The target is a thioesterase family protein from Micrococcaceae: MSPTEVPEHAFTCELQVRWSDQDVNEHVNNSRILTLTEEARVQATKAWTGVVPDARVVRALNVSFEHPIHYGPALIAHVWISRIGTSSFTFSHTLSQDGVRCAYIEATVVTIDPETKQSRPLSDQLRAALVPQLAAESVTGPGN

The starting binder is a nanobody (VHH) of 112 residues: EVQLVESGGGLVQAGGSLRLSCVASGIDFKRYGTAWYRQPPGNERDWVATIYKGLIWYADSVKGRFTVSRDNAKNTLYLQMNSLEPEDTATYYCWDQRRAIWGQGTLVTVSS

Predicted structure:
Amino acid sequence: MSPTEVPEHAFTCELQVRWSDQDVNEHVNNSRILTLTEEARVQATKAWTGVVPDARVVRALNVSFEHPIHYGPALIAHVWISRIGTSSFTFSHTLSQDGVRCAYIEATVVTIDPETKQSRPLSDQLRAALVPQLAAESVTGPGN
Amino acid sequence: EVQLVESGGGLVQAGGSLRLSCVASGIDFKRYGTAWYRQPPGNERDWVATIYKGLIWYADSVKGRFTVSRDNAKNTLYLQMNSLEPEDTATYYCWDQRRAIWGQGTLVTVSS
Repeated sequence: MSPTEVPEHAFTCELQVRWSDQDVNEHVNNSRILTLTEEARVQATKAWTGVVPDARVVRALNVSFEHPIHYGPALIAHVWISRIGTSSFTFSHTLSQDGVRCAYIEATVVTIDPETKQSRPLSDQLRAALVPQLAAESVTGPGN
Repeated sequence: EVQLVESGGGLVQAGGSLRLSCVASGIDFKRYGTAWYRQPPGNERDWVATIYKGLIWYADSVKGRFTVSRDNAKNTLYLQMNSLEPEDTATYYCWDQRRAIWGQGTLVTVSS
């Protein structure tokens, strides 16, 4: 079930759609939408932490394709955090054109040790960057 | 428009203390995540500490020596740095998570 509301604090960026991203139906291809979504969460993470994201893997994606995305109109992404776990967290994304929500995506990622490739707990730096990005009803942290 | 202005840097002997300030205009520090970062000479910017509402996180290298505080009436973020070491030499930056913006930085030099 998609959330009904984008948090006021959500990270916002414009994603660059190319004419060649469209299929024969003049719709941006679904696989390209996922690539654009990844770009949005990389930009969001850099904005929240001030650094390029380190090692992590996507564990799960949940996607609702609600309206076609086209070349031409600006494609606007909103990104926030819907859940923080011990070694994982979930990005929420909306992609919109002309004020219409076209897609809703949740991506659950796991932080990994780059040498062993095994999961590891979120660093304090990352957790500190993610907590302010939670949807309002999910704001929790150490000592709360 | 939004501005962050850091001050309080300078030269200090190892074992000494400094207090850095970051004054914000155009944003409300009490509502959003704000942080201190530092960039040692010739290195990448490193996270130091973050404050968000009642929560504060510190990098392991500064725990017990550095304290973050905030004066909401003055919209000012502070970094109290005690027991300074030469490795703390860096340009210190205030950072606002909401707008993803940096201040101009203030240089701290710790002599041995």

Residues are numbered sequentially along each chain, without an antibody scheme. The site consists mainly of two helical stretches of the target, Ala47 to Thr49 and Asp124 to Gln133, with loop residues His9 and Gly50 alongside. The binder's CDR2 loop lies against target Ala128, Val131 and Pro132, while CDR3 reaches the region around target Trp48. From the binder's framework, Tyr37 hydrogen-bonds to the backbone of target Thr49, Trp47 rests on target Asp124 and Gln125, and Lys63 forms a salt bridge with that aspartate. All structures and effects here come from a prediction model's assessment of the interface, and none is measured.

We begin with Tyr52→Met and Trp57→Asn in the binder's CDR2. The tyrosine covers target Val131 and Pro132, and the tryptophan covers target Ala128 and Val131. On a quick pass, the pair seems to hurt predicted binding badly. The model finds no reliable placement for the mutant. Removing two rings from a nonpolar patch is a plausible cause, though their effects cannot be separated.

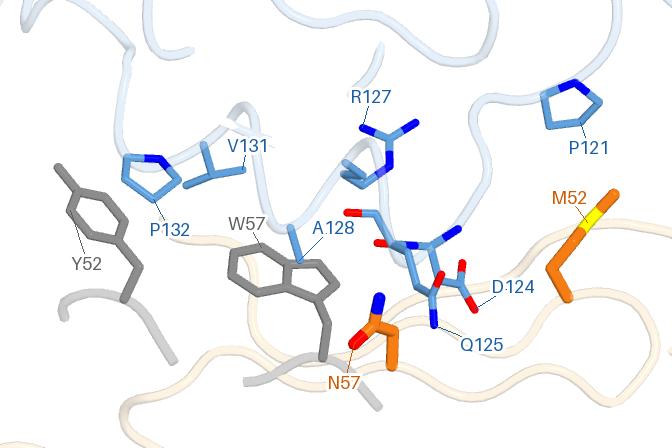
Trp57→Asn and Tyr52→Met, with old side chains in gray, new ones in orange, and target residues including Ala128, Val131 and Pro132 in blue. Each close-up shows one of several predicted models, with close polar atoms joined by dashes; the text counts only contacts that most of the models share.

Tyr58→Phe removes a hydroxyl from a CDR2 residue that only grazes target Asp124. The binder is predicted to bind about as before, and the mutation is not kept. Phenylalanine grazes the same residue, while binder Gln97 stops packing against target Trp48. The hydroxyl appears to matter little.

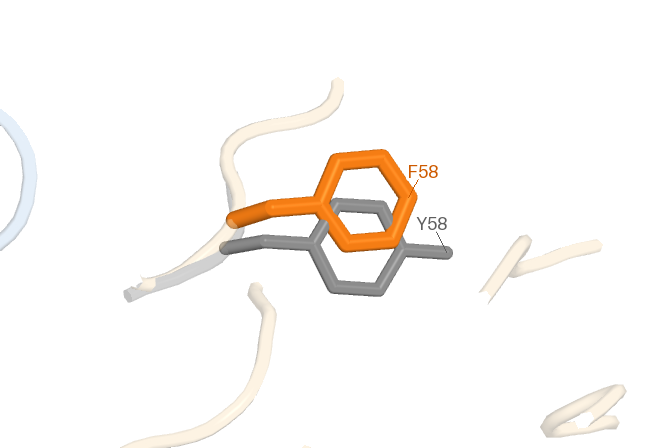
Tyr58→Phe, with no target residue near enough to draw.

Arg31→Asn and Gly33→Asp in CDR1 come with Thr50→Asp in CDR2. The arginine brushes target Glu8, the glycine brushes target Pro132, and the threonine sits against target Ala128. Once these mutations are in the sequence, predicted affinity is far lower. No dependable complex emerges. Carboxylates are costly to strip of water, so placing them beside alanine and proline may be the trouble.

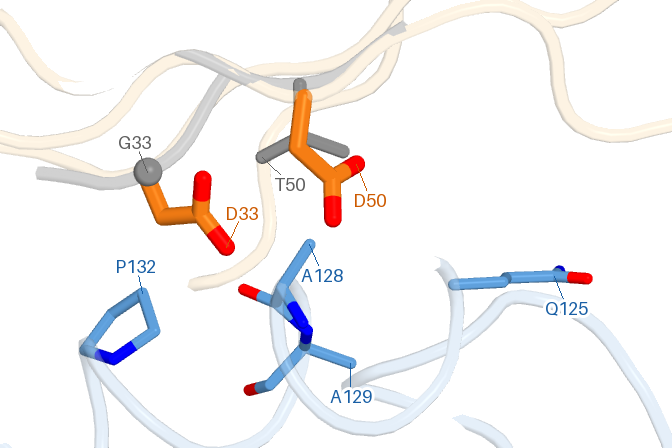
Thr50→Asp and Gly33→Asp, overlaid on the earlier pose near target Ala128, Ala129 and Pro132.

Tyr52→His, on its own, changes the ring lying over target Val131 and Pro132. This seems to hurt modelled binding severely, and the binder's position becomes uncertain. Histidine is aromatic but smaller and more polar than tyrosine, so it probably covers these hydrocarbon side chains less well.

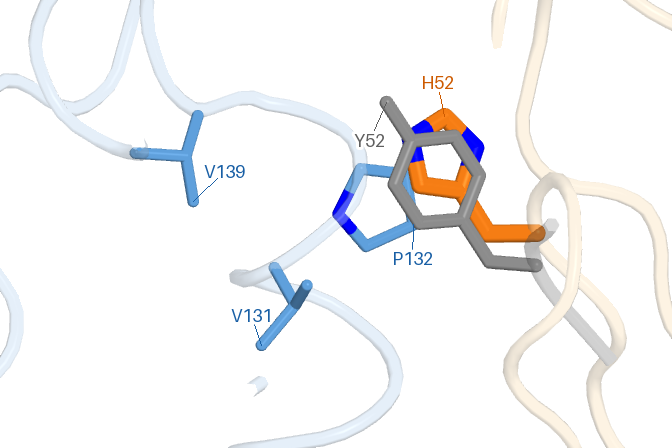
Tyr52→His beside target Val131, Pro132 and Val139.

The next mutant combines Trp57→Asp, Gln97→Tyr and Arg98→Asn. Binder Trp57 rests on target Ala128 and Val131. In CDR3, Gln97 hydrogen-bonds to the target backbone at Trp48 and Ala129 and leans on Trp48 and Pro132, while binder Arg98 bonds to the backbone of target His9. The binder is now expected to bind much less readily, with no trustworthy pose. Lost nonpolar cover and disrupted hydrogen bonds could both contribute.

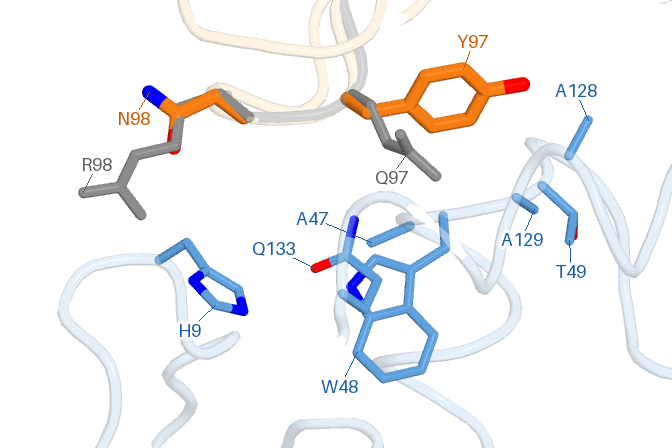
Gln97→Tyr and Arg98→Asn, overlaid on the earlier pose near target His9, Trp48 and Ala129.

Tyr52→Thr puts a short, branched side chain in place of the ring on target Val131 and Pro132. With threonine there, computed affinity is far lower, and the model cannot settle the binder on the target. Together with the histidine result, this suggests that the position needs tyrosine's reach and broad face, which a hydroxyl alone cannot supply.

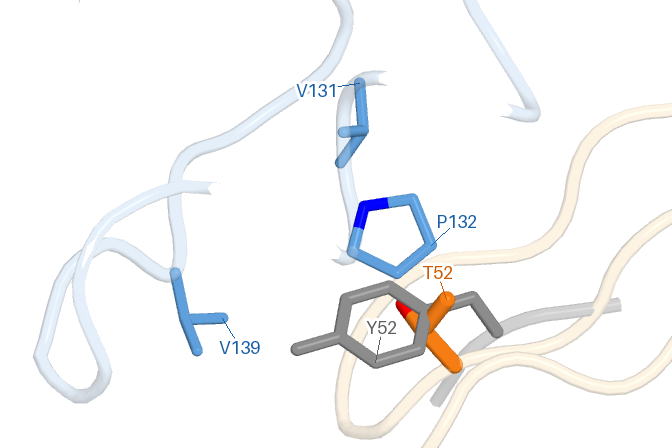
Tyr52→Thr beside target Val131, Pro132 and Val139.

Now take Trp57→Leu, Trp95→Tyr and Gln97→Leu. Binder Trp57 meets target Ala128 and Val131, binder Trp95 meets target Ala47, and the glutamine bridges the target backbone at Trp48 and Ala129. At first look, the set does great harm to predicted binding, leaving no contacts we can trust. Leucine's side chain cannot make glutamine's hydrogen bonds, but shrinking both tryptophans may matter too.

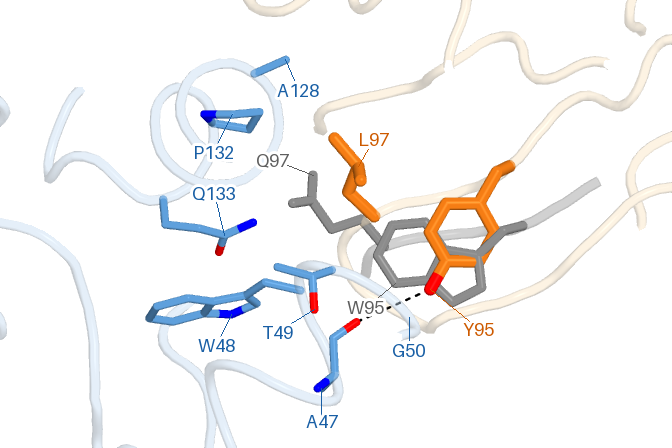
Gln97→Leu and Trp95→Tyr near target Ala47, Trp48 and Pro132.

Tyr58→Trp, Arg98→Lys and Ala100→Leu alter residues that respectively skim target Asp124, bond to the backbone of target His9 and rest on target Ala47. This mutant is predicted to engage the target far less readily, and its placement is unreliable. Lysine preserves the charge, so added bulk or altered hydrogen-bond geometry may be responsible.

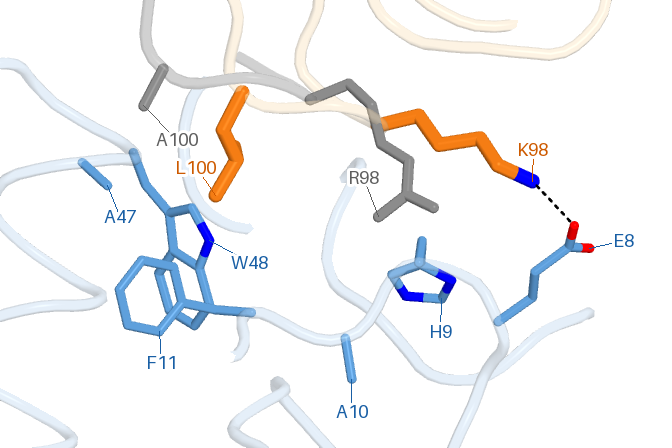
Arg98→Lys and Ala100→Leu near target His9, Phe11 and Ala47.

Thr50→Leu, Leu55→Tyr and Tyr58→Phe all fall in CDR2. The threonine contacts target Ala128, the leucine lightly touches target Val131 and Pro142, and the tyrosine skims target Asp124. Once all three are in place, expected affinity is much lower, with no convincing complex. Since Tyr58→Phe is roughly neutral alone, suspicion falls on the larger side chains at binder positions 50 and 55.

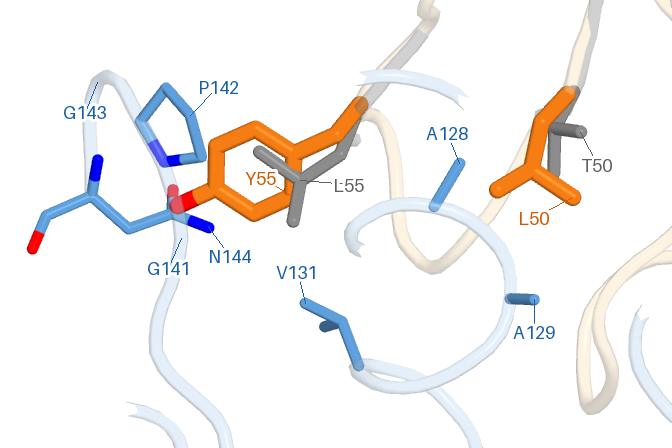
Leu55→Tyr and Thr50→Leu, overlaid on the earlier pose near target Ala128, Val131 and Pro142.

Tyr52→Trp enlarges the ring over target Val131 and Pro132, while Arg98→Leu replaces the partner of the target His9 backbone. The pair seems to hurt predicted binding, though less drastically than the earlier losses. The pose is again uncertain. A large aromatic may partly stand in for tyrosine, but the second mutation clouds that reading.

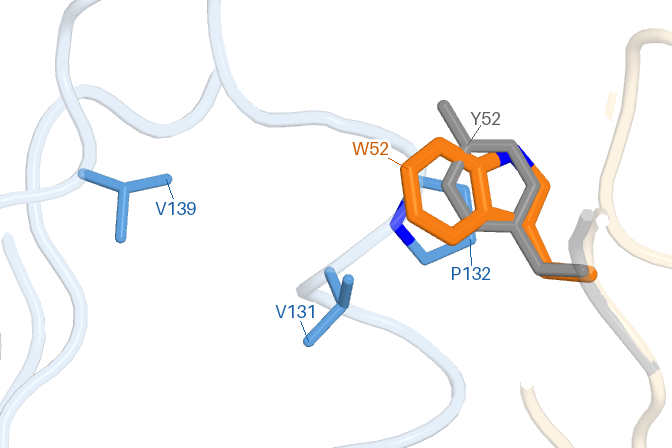
Tyr52→Trp beside target Val131, Pro132 and Val139.

Thr50→Arg and Leu55→Asn change the residue against target Ala128 and the one grazing target Val131 and Pro142. In the model, the binder now binds far less readily and has no clear docking position. Every mutant that replaces Thr50 fares badly, which fits a tight space suited to a small, neutral residue, although each carries other mutations.

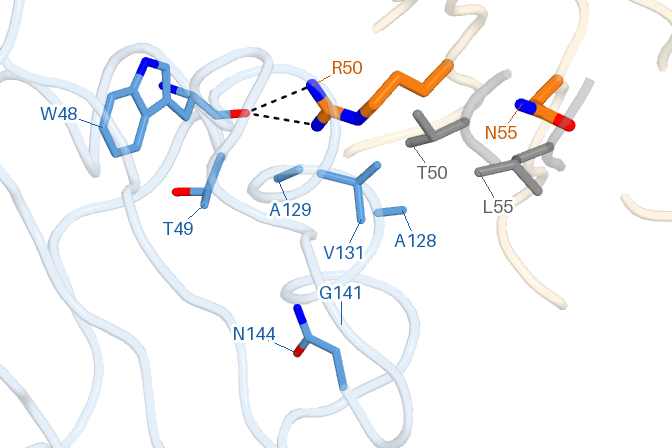
Thr50→Arg and Leu55→Asn near target Trp48, Ala128 and Val131.

Tyr52→Met, Trp57→Asp and Gln97→Leu replace the rings over target Ala128, Val131 and Pro132, along with the amide bonded to the target backbone at Trp48 and Ala129. With these installed, predicted affinity falls steeply. No credible pose remains, probably because both packing and polar anchoring are disturbed. The starting sequence is still the best design so far.

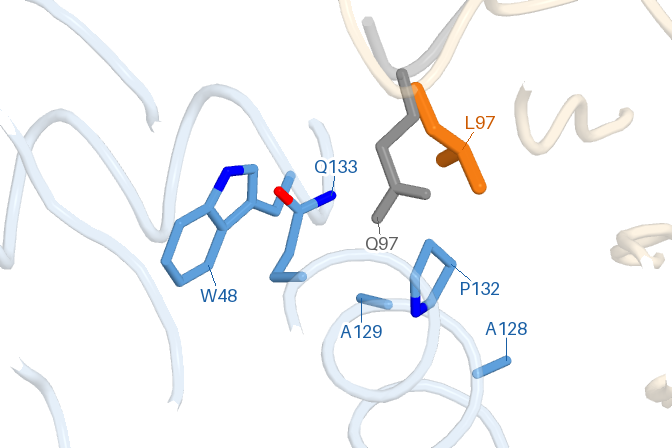
Gln97→Leu, overlaid on the earlier pose near target Trp48, Ala129 and Pro132.

Gly54→Asp adds a carboxylate at a CDR2 position with no consistent target contact. On a quick pass it seems to help predicted binding, and this mutant becomes the best design so far. The aspartate makes no consistent contact either, so the contacts do not explain the gain. An effect on loop shape or overall charge is possible.

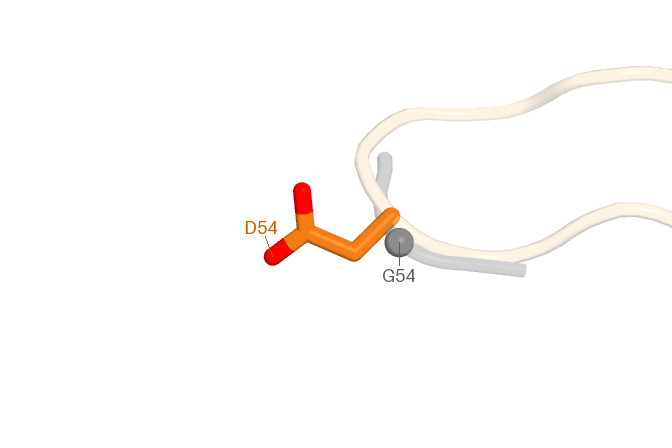
Gly54→Asp, with no target residue near enough to draw.

On that background come Tyr52→Phe, Gln97→Glu and Arg98→Pro. The tyrosine still covers target Val131 and Pro132, the glutamine bonds to the target backbone at Trp48 and Ala129, and the arginine now only brushes target Glu8, His9 and Ala10. The mutant is predicted to bind much less readily and cannot be placed reliably. Glutamate lacks the amide that donates hydrogen bonds, and proline restricts the loop, so either could contribute, as could the missing hydroxyl.

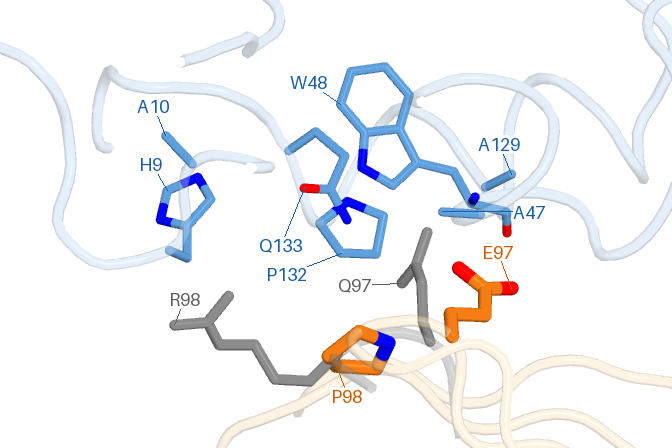
Gln97→Glu and Arg98→Pro, overlaid on the earlier pose near target His9, Trp48 and Ala129.

Lys30→Ser and Gly33→Ala lie in CDR1, where the lysine has no lasting target contact and the glycine just reaches target Pro132. Once both are in the sequence, predicted affinity is higher, and they are carried forward with Asp54. Binder Ala33 now packs against target Pro132, binder Ser30 makes no lasting contact, and binder Ala100 loosens from target Ala47. The added methyl plausibly fills a small gap, though the pair must share the credit.

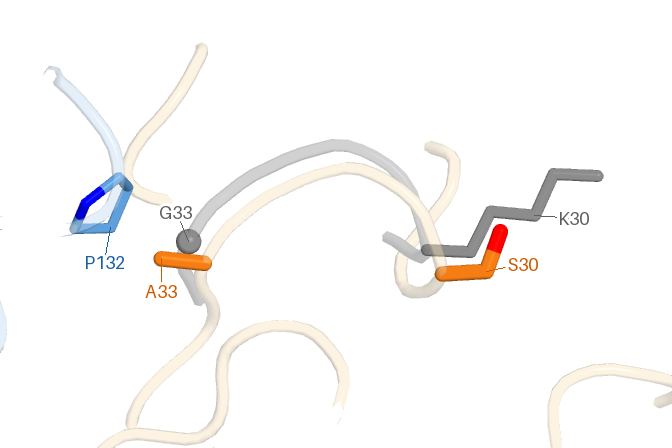
Gly33→Ala and Lys30→Ser with target Pro132.

Tyr52→Asn and Trp95→Tyr replace the ring on target Val131 and Pro132 and a tryptophan that now lies against target Trp48 and Thr49. Together they seem to hurt computed binding and are not kept. Binder Asn52 retains only target Pro132, while binder Tyr95 contacts target Ala47 and Gly50 and hydrogen-bonds to that alanine's backbone. Elsewhere, binder Tyr37 gains a hydrogen bond to target Gln125, binder Arg98 bonds to the backbone of target Glu8, and binder Ala100 returns to target Ala47. Binder Gln97, however, loses a hydrogen bond it had acquired with target Gln133. The new contacts apparently do not repay that loss and the lost aromatic packing.

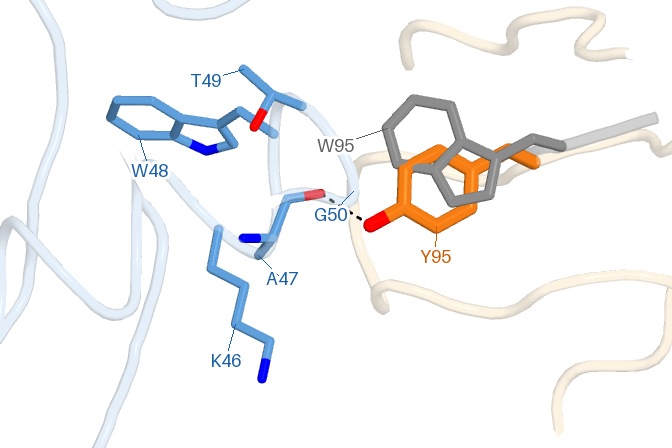
Trp95→Tyr beside target Ala47, Trp48, Thr49 and Gly50.

Phe29→Ile in CDR1 joins Arg99→His and Ala100→Gln in CDR3. The first two positions have no regular target contact, and the alanine only grazes target Ala47. The binder is now predicted to bind more readily, making this the best design so far. Binder Gln100 packs against target Ala47, while binder Ile29 and His99 still lack regular contacts. Glutamine's longer reach may help, but indirect effects of the other two cannot be excluded.

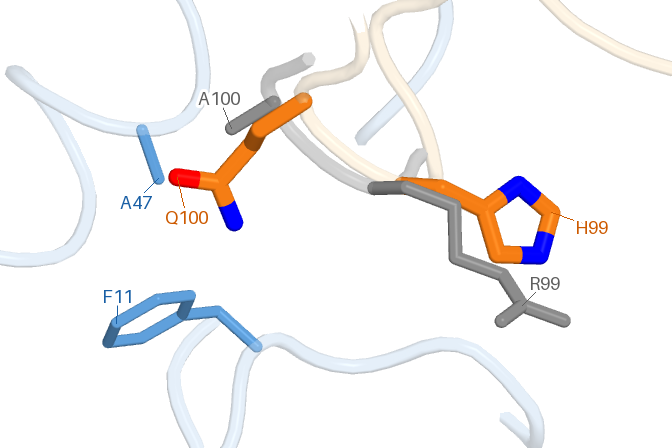
Ala100→Gln and Arg99→His near target Phe11 and Ala47.

Tyr52→Phe removes the hydroxyl from the ring on target Val131 and Pro132, and Arg98→Asp reverses the charge of a residue skimming target His9. With both present, predicted affinity is lower, so neither is kept. Phenylalanine preserves the ring's contacts, but the aspartate has no stable partner, and binder Gln97 loses its hydrogen bonds to target Gln133 and the Trp48 backbone. A disturbance of CDR3 may be the cause, although the hydroxyl could also matter.

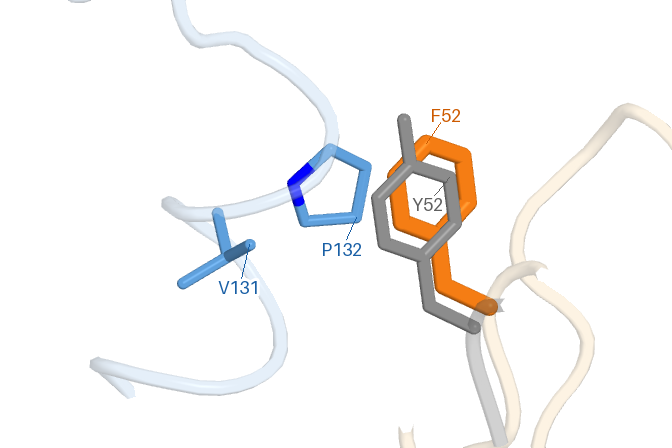
Tyr52→Phe beside target Val131 and Pro132.

The best design overall carries Phe29→Ile, Lys30→Ser, Gly33→Ala, Gly54→Asp, Arg99→His and Ala100→Gln. It is predicted to bind far better than the starting design, and its interface is modelled with confidence.

Its sequence is: EVQLVESGGGLVQAGGSLRLSCVASGIDISRYATAWYRQPPGNERDWVATIYKDLIWYADSVKGRFTVSRDNAKNTLYLQMNSLEPEDTATYYCWDQRHQIWGQGTLVTVSS

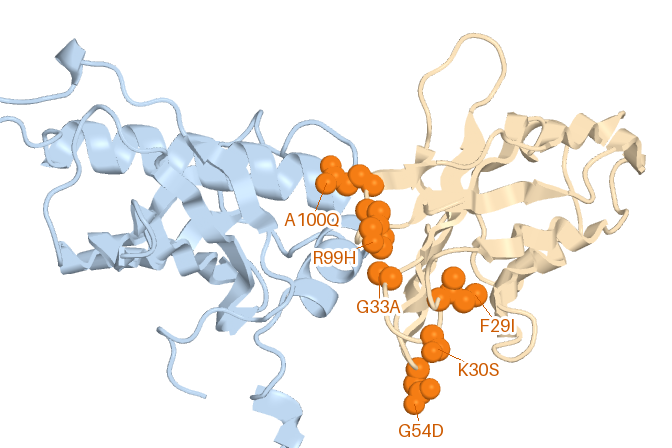
The final complex, with the target in pale blue, the binder in pale orange, and side chains that differ from the start as orange spheres.

Against this target, the predictions favor broad aromatic cover of the nonpolar patch at target Ala128, Val131 and Pro132, supplied by binder Tyr52 and Trp57. The evidence is firmest for Tyr52, where single mutations isolate the effect. Beside these rings they favor small, neutral binder residues, Ala33 and Thr50. In CDR3 they favor the amide of Gln97, which bonds to target Gln133 and the backbone of target Trp48 and Ala129, with the large ring of binder Trp95 against target Trp48 and Thr49, and binder Gln100 reaching target Ala47. Binder Asp54 is favored without a direct contact. Framework Tyr37, Trp47 and Lys63 keep their contacts in the final design, though no mutation tests them.

The predictions argue against smaller, polar side chains at binder position 52. Less directly, because the mutations come in groups, they also argue against shrinking Trp57, putting charge or bulk at position 50, and giving up the amide at position 97. They favor keeping this core intact and making modest changes around its edge.